# Swaps in a minibinder against RusA

The target was the bacterial crossover junction endodeoxyribonuclease RusA.

Target sequence: MIEIVLSQVPVPKSNRYVRRKGGKVFKPPRVKNWEVRALWEISQQYSGKPLEGKLSMDVVLVLPNNRKRDIDNMLKSLWDILERAGVIKNDHQIYEIRTIKKVIKGEQKTIVRIKEFTEDH

Starting binder sequence: QNIPEPFFAQIFYRGYMKYLRDNPEAISNLLGDETFRKALEEYLKKHPEYREEFERVMKEYAQQ

Structure prediction before any mutation:
Amino acid sequence: MIEIVLSQVPVPKSNRYVRRKGGKVFKPPRVKNWEVRALWEISQQYSGKPLEGKLSMDVVLVLPNNRKRDIDNMLKSLWDILERAGVIKNDHQIYEIRTIKKVIKGEQKTIVRIKEFTEDH
Amino acid sequence: QNIPEPFFAQIFYRGYMKYLRDNPEAISNLLGDETFRKALEEYLKKHPEYREEFERVMKEYAQQ
């Protein structure tokens, strides 16, 4: 089992790009800030090869306010950053996911626990 | 305290410093972290070819 603690919650997938005048899409600074800090924080906590095989994942999302944020959009961003950081090879490896969303005013973090997924009969 | 080389390679290598130029605020925010500053200095000692451009980008960002 590995555990990674991020100081921020993922930017939801639907909010990662905006369209500029002229039809080009771009990442806002807020998204870039989250991605860079997440990659740095993961690099401090995990230095192994990408995990192999089927995975079970537990996620705790501590949100700083009650703004509407869908768990699935945040998970897609989290999985993308874990793949970019080399923790997992691809989110297709995730066979079991449990996610809890909590609101604690003024606090923000993401706790990720990953282990091998074992199939029961 | 071994900071993985791949992280800094993403910042400096791809696109000939493009990641740094596209994300100066994000890197500036990390400079508040002492562990990051120490690791960055060690990396720049091993890769002195990046130091001048790094300092130029961060100086320009700080003056805005």

All structures and binding outcomes described here were computed, and none was measured.

## Trial 1: Pro6→Lys

Pro6, in the binder's first helix, had no steady contact with the target. Here Pro6→Lys raised predicted binding, and the variant became the template, the running best on which further swaps were made. Lys6 only grazed target Gly48, so the benefit may have come partly from removing proline, which constrains the backbone and lacks an amide hydrogen.

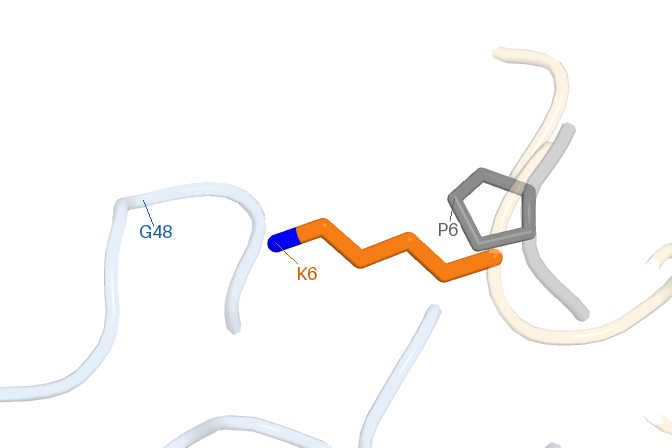
Pro6→Lys beside target Gly48, with the old side chain in gray, the new one in orange and the target in blue. Throughout, dashed lines are the polar contacts of just the one model drawn; the description keeps to bonds found in a majority of the models.

## Trial 2: Lys6→Met + Phe8→Ile

In the template's first helix, Lys6 brushed target Gly48 and Phe8 rested against target Trp40. The pair was predicted to be strongly destabilizing for binding and was dropped. No reliable binding pose emerged. A short, branched isoleucine may cover tryptophan less well than an aromatic ring does, although neither swap was tested alone.

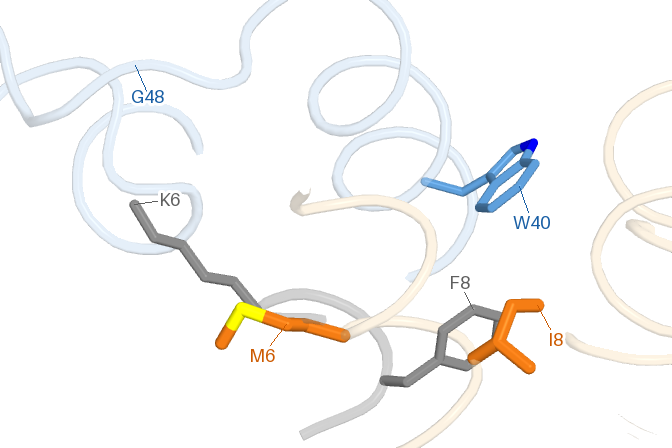
Lys6→Met + Phe8→Ile, with target Trp40 and Gly48.

## Trial 3: Lys38→Arg

Lys38, in the binder's fourth helix, made no lasting target contact. Arginine was computed to be unfavorable, so lysine stayed. Arg38 found no steady partner either, while binder Leu30 lost its packing against target Arg37. Since the charge was unchanged, an indirect effect of side-chain shape is possible.

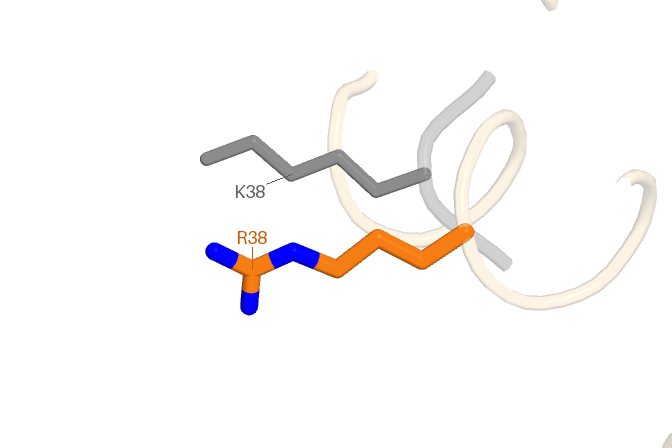
Lys38→Arg, with no target residue near enough to draw.

## Trial 4: Gln10→Ile + Ile27→Ser

Binder Gln10, in the first helix, lightly touched target Leu39, and binder Ile27, in the third, skimmed target Val36. Here the swaps sharply lowered predicted binding, and the template stood. The variant could not be placed with confidence. A small polar serine may have weakened the binder's own hydrophobic packing, but either swap could have been responsible.

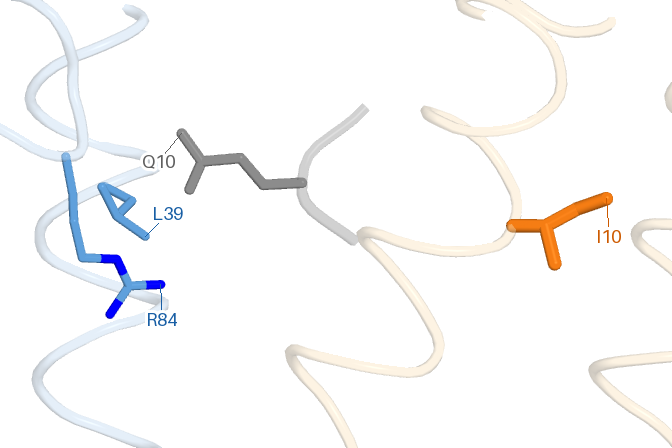
Gln10→Ile near target Leu39 and Arg84, with the variant laid onto the earlier design's pose.

## Trial 5: Phe7→Met + Asp22→Glu

Phe7, in the binder's first helix, lay against target Val36, Leu39 and Trp40. Asp22, in its second, shared a backbone hydrogen bond with target Lys32. The computed verdict was a large destabilization of binding, and both swaps were discarded. There was no dependable pose. Flexible methionine may have been a poor substitute for a flat ring spanning three hydrophobic residues, though glutamate could also have contributed.

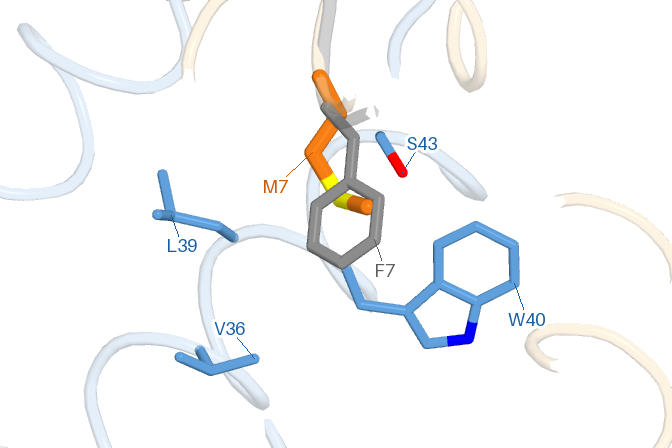
Phe7→Met, with target Val36, Leu39, Trp40 and Ser43.

## Trial 6: Lys6→Glu + Phe7→Leu

Binder Lys6 just reached target Gly48, while its neighbor Phe7 covered target Val36, Leu39 and Trp40. The combination was modelled as highly unfavorable and was not kept. The binder's placement was uncertain. A second loss involving Phe7 suggested that hydrophobicity alone might not suffice there, but the charge reversal next door clouded that reading.

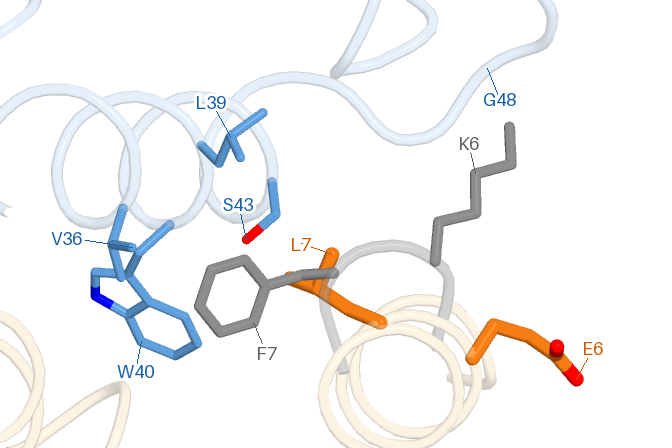
Lys6→Glu + Phe7→Leu laid onto the earlier design's pose, with target Val36, Leu39, Trp40, Ser43 and Gly48.

## Trial 7: Pro4→Gly + Gln10→Arg

Pro4, in the binder's opening loop, leaned on target Trp40 and Ser43, and binder Gln10 grazed target Leu39. Here the two swaps greatly raised predicted binding, and both entered the template.

Gly4 kept only a faint touch on proline's former partners. Arg10 packed against target Leu39 and hydrogen-bonded to the backbone of target Arg84. Elsewhere in the binder, Ile3 settled against target Gln44, Lys6 hydrogen-bonded to the backbone of target Gly48, and Asp33 formed a salt bridge with target Arg37. Arginine offers both a hydrocarbon stem for packing and a tip that donates hydrogen bonds, while glycine may have let the loop adjust. The credit could not be divided between them.

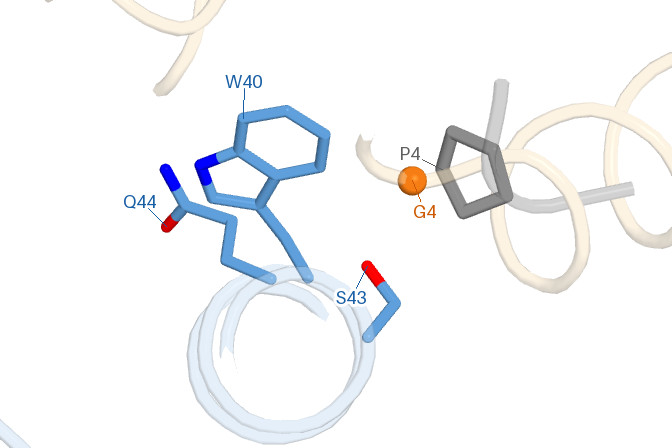
Pro4→Gly, with target Trp40, Ser43 and Gln44.

## Trial 8: Asn29→Tyr + Phe36→Trp

Asn29, in the binder's third helix, brushed target Asn33 and Arg37, and Phe36, in its fourth, pressed against target Trp40. This change was predicted to destabilize binding severely, leaving the template as it was. No trustworthy pose was found. Both swaps added bulk, so crowding at either site is a reasonable guess.

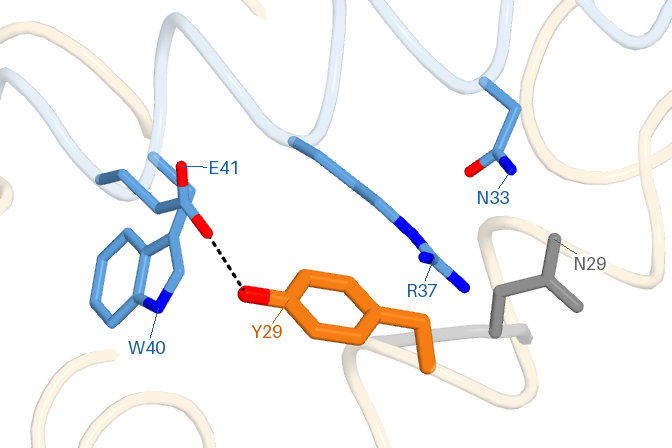
Asn29→Tyr, with target Asn33, Arg37, Trp40 and Glu41.

## Trial 9: Asp33→Trp

Asp33, in a binder loop, held the salt bridge to target Arg37. Tryptophan was very unfavorable in the prediction and was rejected. The complex had no convincing arrangement. A large neutral ring cannot pair its charge with arginine, so the likely costs were the missing salt bridge, the extra bulk or both.

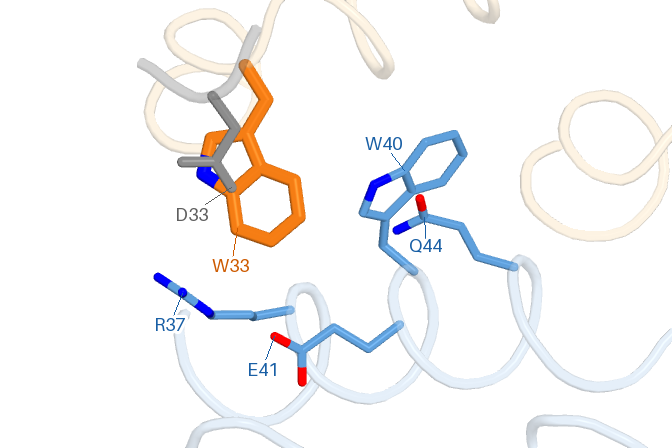
Asp33→Trp, with target Arg37, Trp40, Glu41 and Gln44.

## Trial 10: Glu25→Arg + Leu30→Gln

In the binder's third helix, Glu25 touched and hydrogen-bonded to target Asn33, while Leu30 lay against target Arg37 and Trp40. Here the pair lowered expected binding steeply and was set aside. The pose was unresolved. Reversing one charge may have broken the hydrogen bond, and a polar amide may have suited the tryptophan poorly.

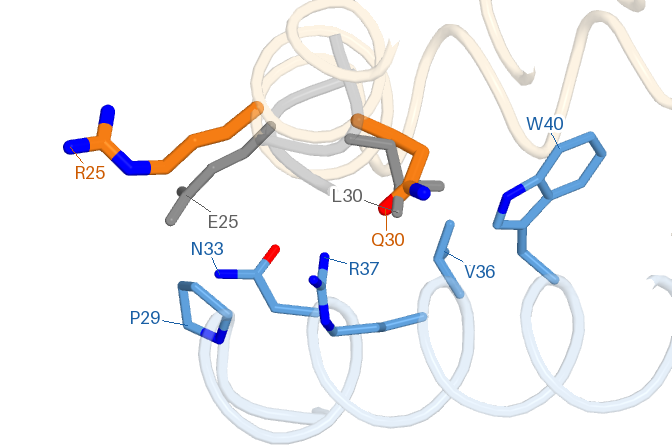
Glu25→Arg + Leu30→Gln, with target Pro29, Asn33, Val36, Arg37 and Trp40.

## Trial 11: Lys6→Arg + Phe36→Leu

Binder Lys6 donated a hydrogen bond to the backbone of target Gly48, and binder Phe36 met target Trp40. The modelled verdict was strongly destabilizing, so neither swap was retained. No reliable pose resulted. Because arginine preserved the positive charge, the lost aromatic ring is a tempting explanation, but this pair could not establish it.

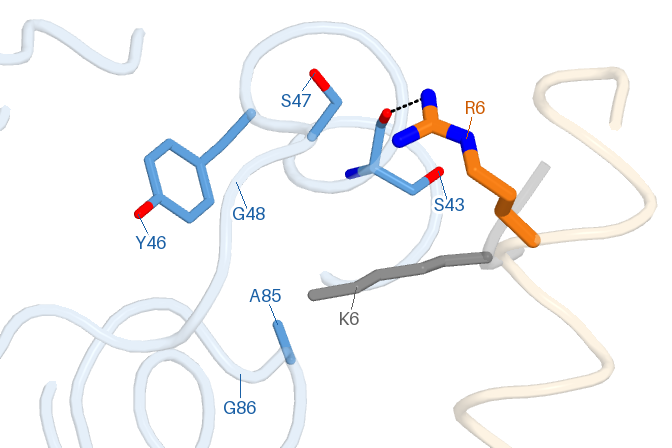
Lys6→Arg, with target Ser43, Tyr46, Ser47, Gly48, Ala85 and Gly86.

## Trial 12: Arg10→Gly + Tyr19→Phe

Binder Arg10 engaged target Leu39 and the backbone of target Arg84. Tyr19, in the binder's second helix, rested on target Val36. Together the swaps were computed to be highly unfavorable, and the template was unchanged.

The binder shifted, bringing Phe19 against target Trp40, Ser43 and Gln44. Gly10 had no steady contact, and binder Asp33 lost its salt bridge. Removing the arginine anchor or the tyrosine hydroxyl may have unsettled the earlier pose. A residue can thus gain neighbors while the design as a whole declines.

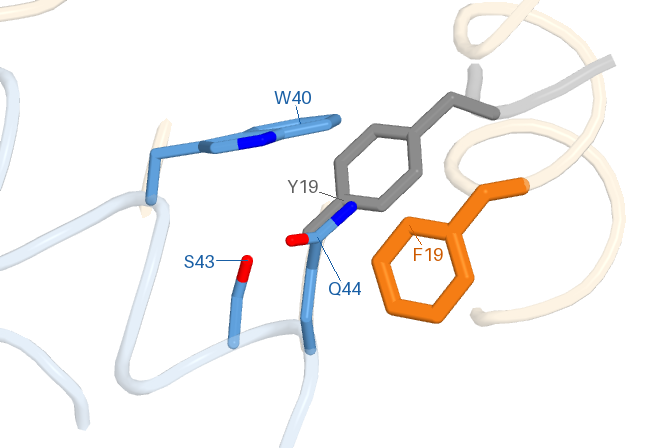
Tyr19→Phe near target Trp40, Ser43 and Gln44, with the old binder laid onto the new pose.

## Trial 13: Ala26→Tyr

Ala26, in the binder's third helix, nestled against target Asn33 and Val36 and made a backbone hydrogen bond with the asparagine. Here tyrosine greatly lowered predicted binding, so alanine remained. The variant had no well-defined placement. Alanine's methyl group probably allowed a close approach between helices that a large ring would block.

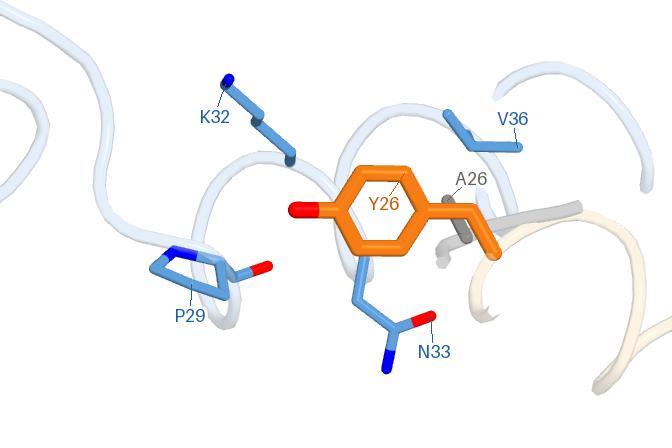
Ala26→Tyr, with target Pro29, Lys32, Asn33 and Val36.

## Trial 14: Tyr19→Val + Leu30→Glu

Binder Tyr19 contacted target Val36, and binder Leu30 contacted target Arg37 and Trp40. The change was predicted to be heavily destabilizing and was not adopted.

Val19 only skimmed target Lys32. Glu30 packed against target Arg37 and formed a salt bridge with it, but the contact with target Trp40 was gone, as was binder Asp33's bridge. Binder Asn23 moved from target Val36 to Lys32, and binder Asp22 lost its backbone hydrogen bond. The variant apparently gave up hydrophobic packing merely to exchange one salt bridge for another.

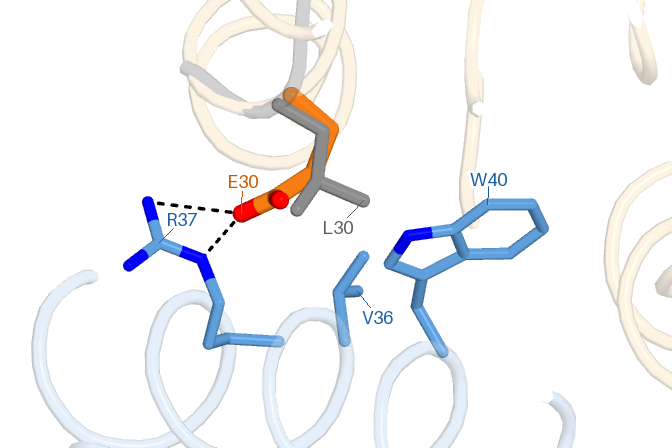
Leu30→Glu, with target Val36, Arg37 and Trp40.

## Trial 15: Lys6→Gln

The template's Lys6 was hydrogen-bonded to the backbone of target Gly48. Glutamine was unfavorable for modelled binding, and lysine was kept. Gln6 made only glancing contacts with target Ser47, Gly48 and Ala85. Lysine's longer, charged side chain probably served this loop's backbone better.

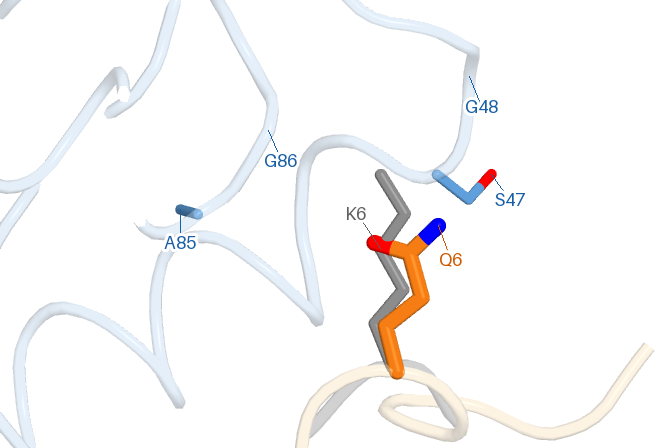
Lys6→Gln, with target Ser47, Gly48, Ala85 and Gly86.

## Trial 16: Asn29→Asp

Binder Asn29 lightly touched target Asn33 and Arg37. Here aspartate sharply lowered computed binding and was discarded. Asp29 only brushed target Arg37, binder Glu25 and Ala26 lost their hydrogen bonds to target Asn33, and binder Asp33 lost its salt bridge. As the side chain hardly changed in size, an extra negative charge between the binder's Glu25 and Asp33 may have disturbed this polar network.

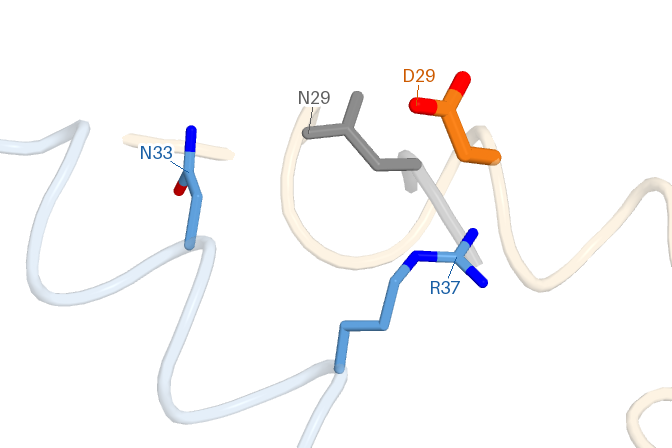
Asn29→Asp, with target Asn33 and Arg37.

## Trial 17: Arg56→Glu

Arg56, in the binder's fifth helix, had no steady target partner. The predicted verdict on glutamate was destabilizing for binding, so the template stood. Glu56 had no partner either, and the contacts did not explain the result.

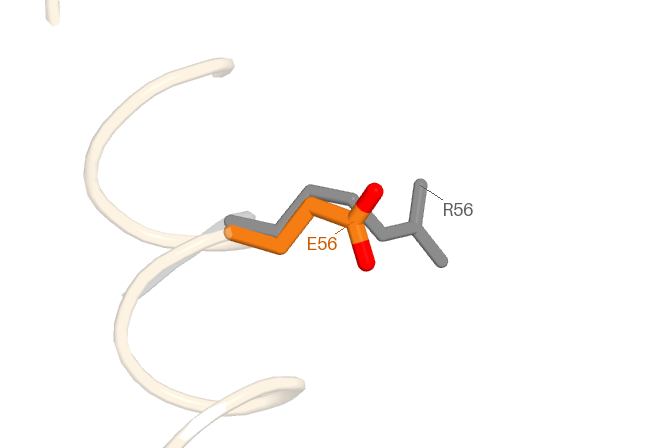
Arg56→Glu, with no target residue close enough to show.

## Trial 18: Arg10→Asn + Arg14→Gly

Binder Arg10 lay along target Leu39 and bonded to the backbone of target Arg84, whereas Arg14, in a binder loop, had no lasting target contact. The pair was predicted to be very unfavorable and was dropped.

Asn10 scarcely reached target Arg84, and Gly14 made no steady contact. Binder Asn29 gained a backbone hydrogen bond with target Arg37, and binder Asn23 traded target Val36 for Lys32, but the binder's Asp22 hydrogen bond and Asp33 salt bridge disappeared. Asparagine was probably too short to replace arginine, and glycine may also have loosened the loop.

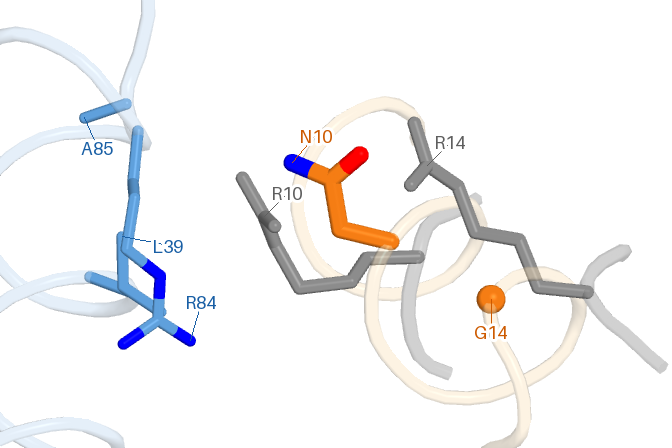
Arg10→Asn + Arg14→Gly, with target Leu39, Arg84 and Ala85.

## Trial 19: Ile11→Leu + Asp33→Glu

Ile11, in the binder's first helix, had no steady target contact, and binder Asp33 paired with target Arg37. Here the swaps raised predicted binding, and both joined the template. Leu11 still lacked a target partner, Glu33 preserved the salt bridge, and binder Leu30 stopped packing against target Arg37. Glutamate's reach or leucine's greater preference for helices may have helped, but the contacts did not settle which.

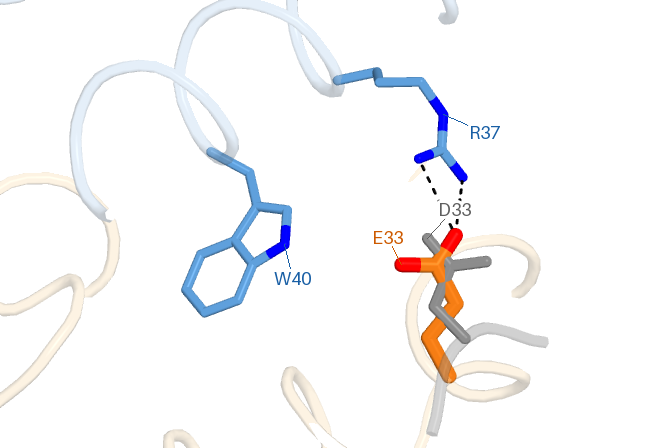
Asp33→Glu, with target Arg37 and Trp40.

## The resulting design and what RusA wants

The best design was the template from trial 19, carrying Pro4→Gly + Pro6→Lys + Gln10→Arg + Ile11→Leu + Asp33→Glu. Its predicted binding was far better than the starting design's, and its interface was modelled with confidence.

Final binder sequence: QNIGEKFFARLFYRGYMKYLRDNPEAISNLLGEETFRKALEEYLKKHPEYREEFERVMKEYAQQ

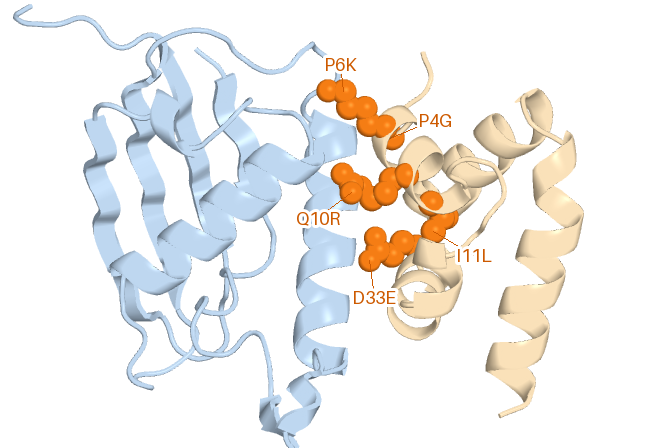
The whole final complex, with the target in pale blue, the binder in pale orange and side chains that differ from the start as orange spheres.

The predictions favored a hydrophobic cover over the target helix bearing Val36, Leu39 and Trp40. Binder Phe7, Phe8, Leu30, Phe36 and Ala39 gathered around the tryptophan, while binder Tyr19 and Ala26 met the valine. This argues for aromatic rings at binder positions 7, 8, 19 and 36 and a nonpolar side chain at 30, although all of these were changed only in pairs. A single swap supported keeping position 26 small.

Around that patch, the predictions favored well-placed polar contacts. Long, positive side chains, the binder's Lys6 and Arg10, reached the target backbone at Gly48 and Arg84, even though Arg10 sat close to the latter's like charge. An acid at binder position 33 paired with target Arg37. Binder Asp22 hydrogen-bonded to target Lys32, and binder Glu25 and Ala26 to target Asn33.

The predictions argued against bulky rings at binder positions 26 and 33, aspartate at 29, and exchanging hydrophobic cover for another charge. They also favored keeping binder Lys38 and Arg56, so even a position without a target contact should not be assumed free to change.